Client: Which surface of the target does this nanobody cover? The target is a type VI secretion system protein from Pseudomonadota.

Target sequence: MAFPFFFRREAARRTAVKRVVAAMVCASLAACASLPARKETADLIVKIKVSEGANPDEHQRPAPVMVRLYELKSAGAFENADFFTLQSDSRKVLGDDAIATDEFVMRPGDTRDIHRRADSAGTSVGVLVGYRELGKSVWRAVHKLRPAPEDAWYRAFTPRTKIKLNVDVGQQTVTITELE

Starting nanobody: QVQLQESGGGLVQAGGSLRLSCAASGGTFSTLNMAWFRQAPGKAREFAAGIDASDGTTDYEDSVKGRFTISRDNAKNTMYLQMNSLKPEDTAVYYCAAYDDKSGWFSSSADRYDYWGKGTQVTVSS

Consultant: It covers a patch of beta strands, chiefly target residues Ala100 to Phe104 and Thr111 to Arg117. The structures and binding outcomes here are all computed, not measured. Numbering runs sequentially along each chain, without an antibody scheme.

The binder's CDR3 runs alongside a target strand, with Phe106 and Ser108 making backbone hydrogen bonds to target His115 and Asp113. Binder Trp105 nestles among target residues including Leu44, Leu69 and Ile114. Each chain has an Arg112: the binder's forms a salt bridge with target Asp102, and the target's with binder Asp111. From CDR2, Asp55 and Thr57 reach target Arg117.

Client: I'm worried Ser109Ile in the binder might wreck binding. Should I be?

Consultant: Yes, binding is predicted to worsen greatly. Ser109 in CDR3 rests against target Arg112, and with isoleucine there the mutant has no dependable placement on the target. A larger, branched side chain may fit poorly here. The starting design remains the template, the best so far on which each mutant is built.

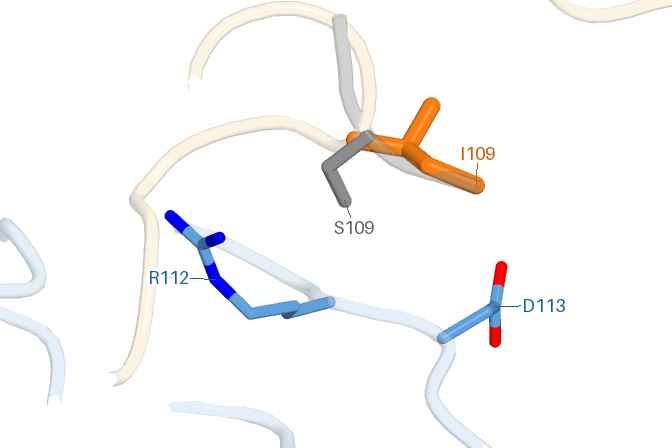
Ser109Ile overlaid on the template's pose near target Arg112 and Asp113, with the old side chain gray, the new one orange and target residues blue. Dashes in these pictures mark polar contacts in a single prediction; the discussion ignores those that don't recur across predictions.

Client: Estimate whether Thr57Ile/Asp100Arg improves, impairs or maintains binding.

Consultant: It likely improves predicted binding. Thr57 hydrogen bonds to target Arg117, whereas isoleucine lies against both His115 and Arg117, whose ring and long stem offer nonpolar surface. Binder position 100, in CDR3, makes no lasting target contact as either aspartate or arginine. The replacements arrive together, so neither can take the credit alone. Both enter the template.

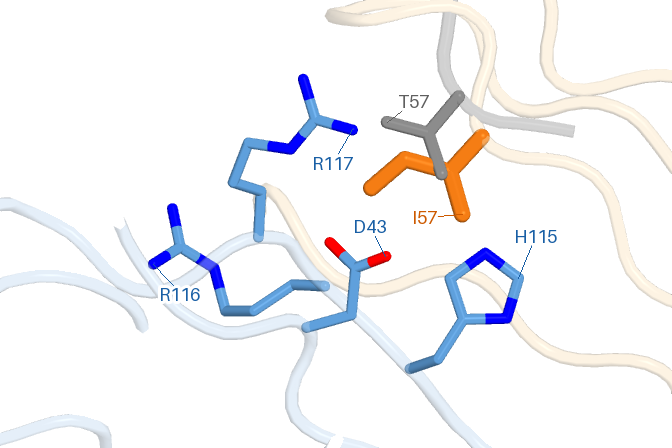
Thr57Ile with target Asp43, His115, Arg116 and Arg117.

Client: Say whether Ser108Pro raises binding.

Consultant: It doesn't; predicted binding drops sharply. Ser108 hydrogen bonds to the backbone of target Asp113, including through its own backbone, while the mutant's position on the target is uncertain. Proline has neither an amide hydrogen nor a hydroxyl, and its ring restricts the chain, so it probably disrupts this pairing. The template keeps serine.

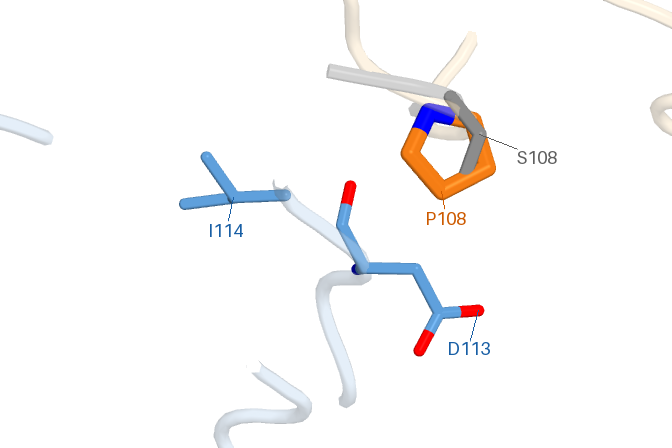
Ser108Pro overlaid on the template's pose, beside target Asp113 and Ile114.

Client: State whether Gly104Tyr/Trp105Asp is favourable or unfavourable for binding.

Consultant: Strongly unfavourable, by prediction. The backbone of Gly104 hydrogen bonds to target Arg116, and Trp105 has the broadest footprint of any binder residue. The mutant yields no reliable bound arrangement. Aspartate would put a small, charged group among the target's leucines and near Glu71 and Asp102, while tyrosine adds bulk next door. Either could be responsible, and neither is kept.

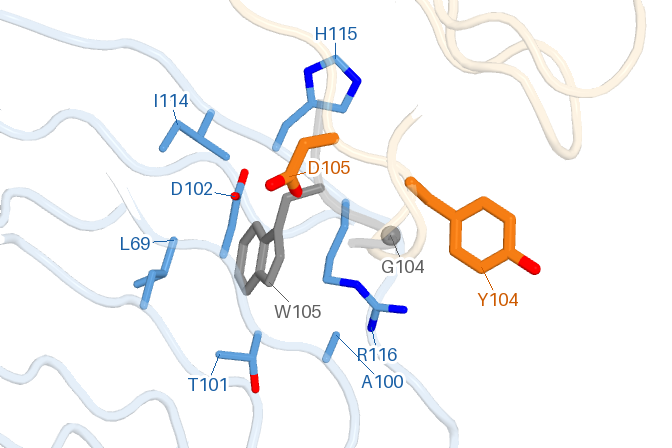
Gly104Tyr/Trp105Asp overlaid on the template's pose, among target Leu69, Ala100 to Asp102 and Ile114 to Arg116.

Client: Does Ile57Ser/Arg112Tyr weaken or strengthen binding to the target?

Consultant: It weakens it considerably in the model. In the template, Ile57 touches target His115 and Arg117, and binder Arg112 pairs with target Asp102 while leaning on Phe104. The mutant cannot be placed with confidence. Serine offers less surface and tyrosine cannot form the salt bridge, but I can't separate their effects. The template stands.

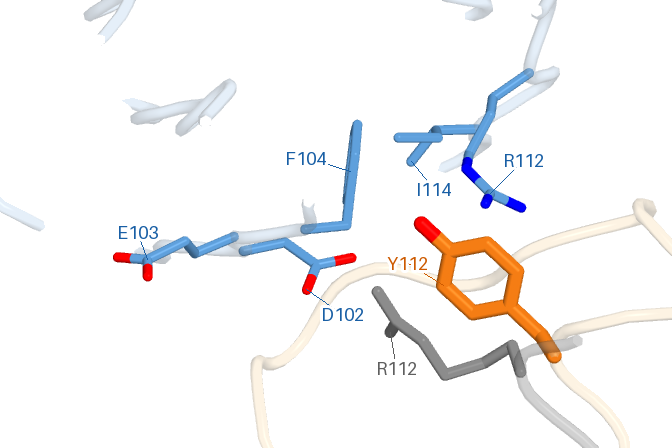
Binder Arg112Tyr with target Asp102, Glu103, Phe104, Arg112 and Ile114.

Client: Should I worry about what Ser109Asn does to binding?

Consultant: Yes, it is predicted to be much worse. Serine's contact with target Arg112 again gives way to an uncertain complex. Asparagine is polar, so isoleucine's greasiness can't be the whole story at this position; size or backbone preference may matter more. Serine stays.

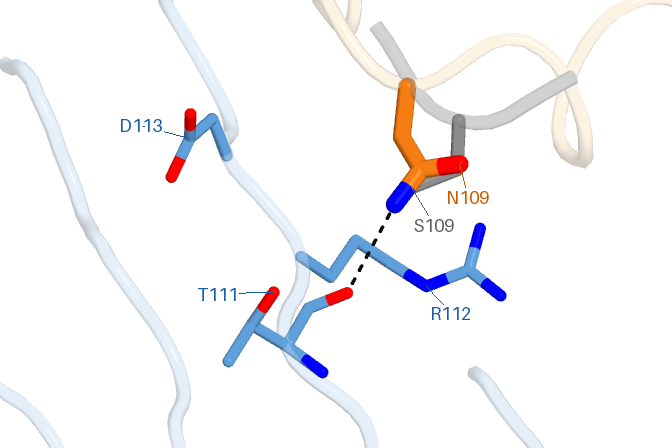
Ser109Asn beside target Thr111, Arg112 and Asp113.

Client: What is your estimate for Ser107Asp: improved, impaired or maintained?

Consultant: Likely improved, with a large predicted gain. Ser107 in CDR3 only grazes target Arg112 and Asp113. Aspartate forms a salt bridge with that arginine and sits against it and Ile114. It also comes close to the like-charged target Asp102, but the new pairing apparently outweighs any repulsion. This mutant becomes the template.

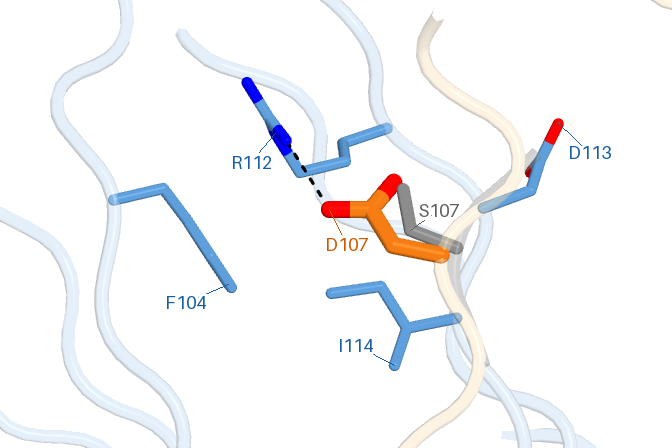
Ser107Asp with target Phe104, Arg112, Asp113 and Ile114.

Client: Say whether going back with Ile57Thr raises binding.

Consultant: It doesn't; predicted binding is about flat. Isoleucine's contacts with target His115 and Arg117 are exchanged for a hydrogen bond to Arg117, and binder Asp55 gains a salt bridge to the same residue. Polar and nonpolar solutions seem comparable here, which also cautions against crediting isoleucine for the earlier gain. The template retains Ile57.

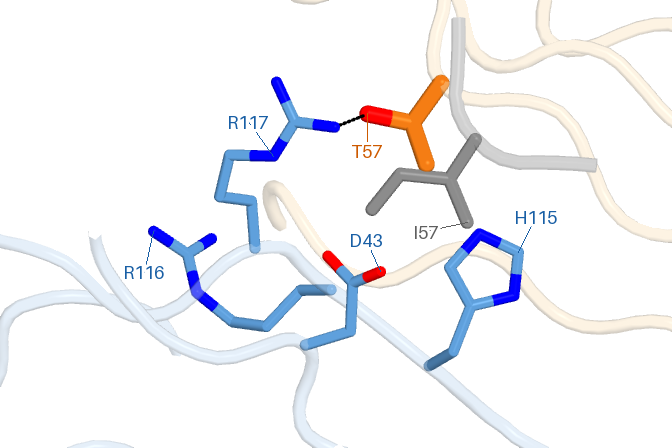
Ile57Thr with target Asp43, His115, Arg116 and Arg117.

Client: Is Ser54Arg favourable or unfavourable for binding?

Consultant: Favourable, according to the prediction. Ser54 in CDR2 has no consistent contact with the target, but arginine reaches far enough to hydrogen bond to the backbone of target Arg117. That bond plausibly compensates for bringing a positive charge near target Arg116. Arg54 joins the template.

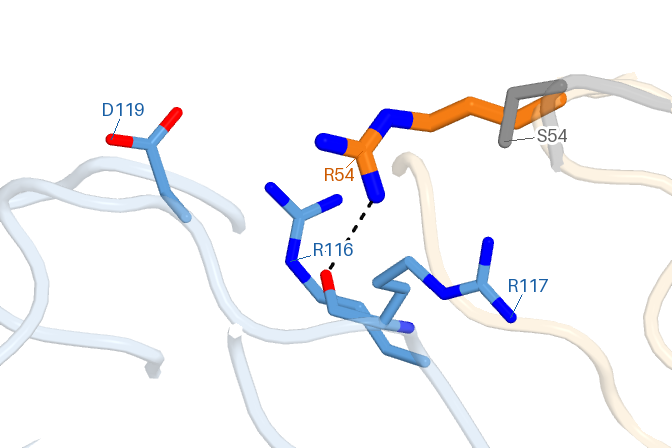
Ser54Arg near target Arg116, Arg117 and Asp119.

Client: Does Ile57Lys weaken or strengthen binding?

Consultant: It weakens predicted binding. Ile57 now touches target Asp43, His115 and Arg117. Lysine keeps Asp43 and His115, without forming a salt bridge to the aspartate, and loses Arg117. New contacts from binder Asp59 to target His115 and from Trp105 to target Val46 don't make up for it. Isoleucine and threonine both engage Arg117, which a positive side chain may avoid. Lysine is dropped.

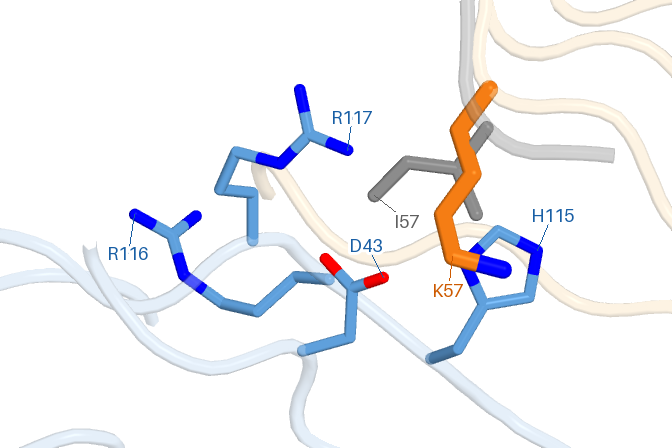
Ile57Lys with target Asp43, His115, Arg116 and Arg117.

Client: I'm concerned that Gly104Leu could spoil binding. Should I be?

Consultant: Yes, a large decline is predicted. The backbone hydrogen bond to target Arg116 survives, and binder Ile57 gains contact with that residue. However, Trp105 loses touch with target Leu44, and Asp107 with target Ile114. I infer that a bulky side chain in place of glycine shifts the loop and unseats its neighbours. Glycine remains.

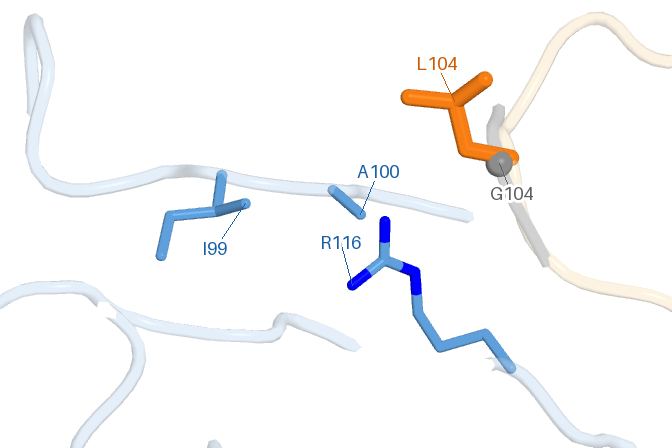
Gly104Leu near target Ile99, Ala100 and Arg116.

Client: Estimate whether Gly104Tyr/Arg112His improves, impairs or maintains binding.

Consultant: It likely impairs it, severely so in the model. The template has Gly104 bonded to target Arg116, and binder Arg112 bridging to target Asp102 despite lying near the target's own Arg112. No trustworthy complex emerges for the mutant. Histidine is shorter and mostly uncharged, making it a poor salt-bridge partner, but the leucine result suggests that bulk at 104 could be enough by itself. Neither replacement is adopted.

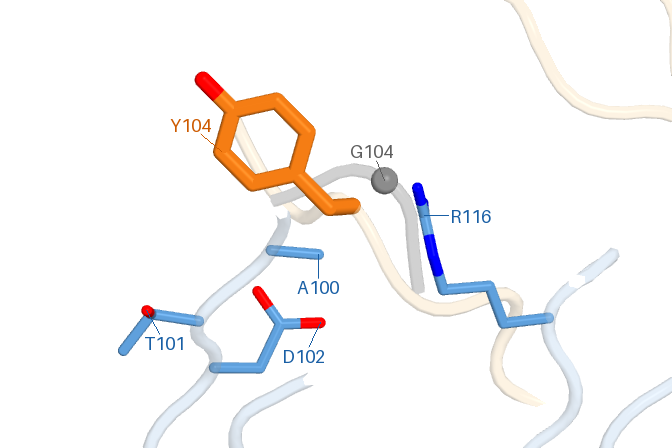
Gly104Tyr with target Ala100, Thr101, Asp102 and Arg116.

Client: Tell me whether Ser109Tyr raises binding.

Consultant: It doesn't; it lowers predicted binding a great deal. Tyrosine keeps serine's contact with target Arg112 and also reaches target Asp110, with a hydrogen bond. Further contacts appear too, including a hydrogen bond from binder Arg112 to the backbone of target Glu103. Yet Arg54 loses its hydrogen bond to target Arg117, and Ser103 its bond to target Asp102. Making room for the ring may shift the binder, so local gains come at a cost elsewhere. The template is unchanged.

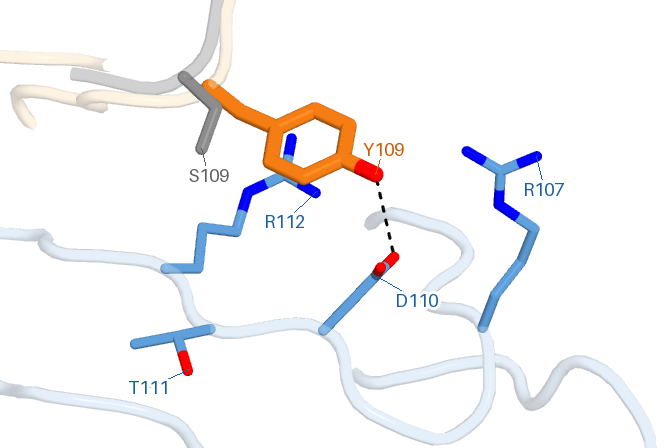
Ser109Tyr with target Arg107, Asp110, Thr111 and Arg112.

Client: State whether Ser109Met is favourable or unfavourable.

Consultant: Unfavourable for predicted binding, though less so than the other replacements here. Methionine rests against target Arg112 just as serine does, so the contacts don't explain the loss. Its flexibility may soften the cost of extra size. Serine is kept.

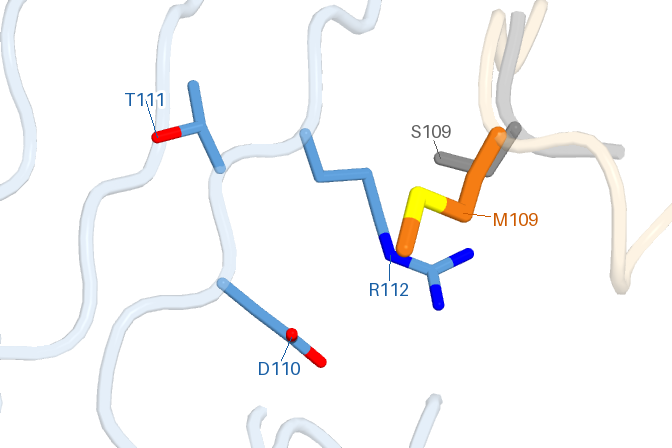
Ser109Met beside target Asp110, Thr111 and Arg112.

Client: Does Ser103Thr weaken or strengthen binding?

Consultant: Neither; the prediction holds roughly steady. Ser103 in CDR3 touches target Asp102 and hydrogen bonds to it. Threonine keeps the contact without the bond, and Trp105 slips away from target Leu44. Neither loss seems decisive alone or together in this mutant. With no clear gain, the template keeps serine.

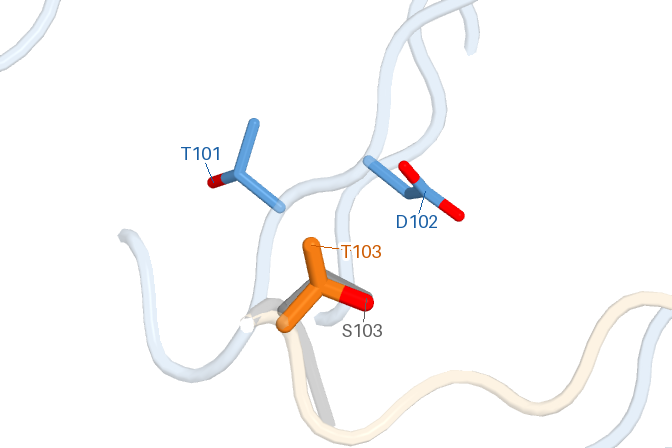
Ser103Thr with target Thr101 and Asp102.

Client: Should I be worried about Asp107Pro?

Consultant: Yes, binding is predicted to be far poorer. Asp107 forms a salt bridge with target Arg112 and touches Ile114, whereas the proline mutant finds no convincing fit. It gives up the charge and probably distorts the backbone between Phe106 and Ser108, both of which pair with the target strand. Aspartate stays.

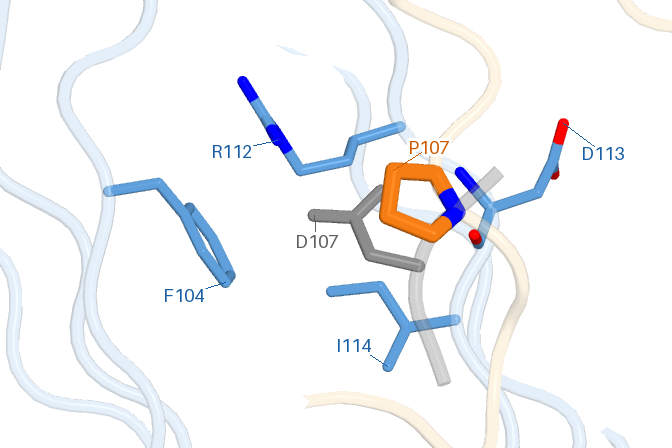
Asp107Pro overlaid on the template's pose, near target Phe104, Arg112, Asp113 and Ile114.

Client: Which design comes out best overall?

Consultant: The template carrying Ser54Arg/Thr57Ile/Asp100Arg/Ser107Asp. It is predicted to bind far better than the start, and its interface is modelled with confidence.

Final nanobody: QVQLQESGGGLVQAGGSLRLSCAASGGTFSTLNMAWFRQAPGKAREFAAGIDARDGITDYEDSVKGRFTISRDNAKNTMYLQMNSLKPEDTAVYYCAAYRDKSGWFDSSADRYDYWGKGTQVTVSS

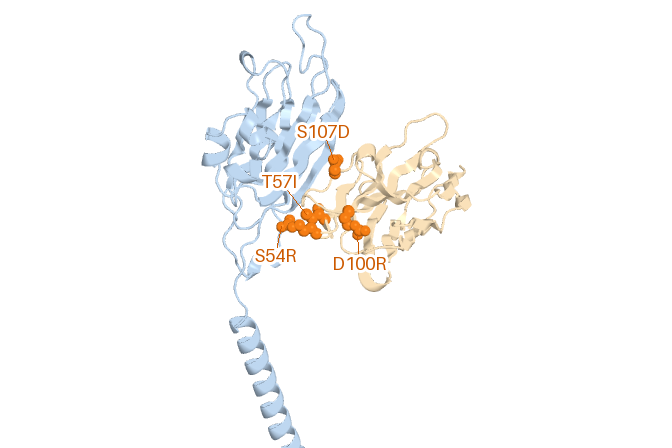
The whole final complex, with the target pale blue, the binder pale orange and side chains that differ from the start as orange spheres.

Client: So what does this target want from a binder?

Consultant: The predictions favour a CDR3 that pairs its backbone with target Asp113 and His115 through positions 108 and 106, with tryptophan at 105 against the patch around target Leu69 and Ile114. They favour matched charges alongside: aspartates at 107 and 111 for target Arg112, and arginine at binder 112 for target Asp102. Asp107 gives the clearest gain, while the case for Trp105 and binder Arg112 rests on their contacts and on double mutants.

In CDR2, they favour arginine at 54 reaching the backbone of target Arg117, and isoleucine or threonine at 57 engaging that same residue. Position 103 accepts serine or threonine.

They disfavour proline at 107 or 108, lysine at 57, and bulkier side chains in place of Gly104 or Ser109, even ones that add contacts.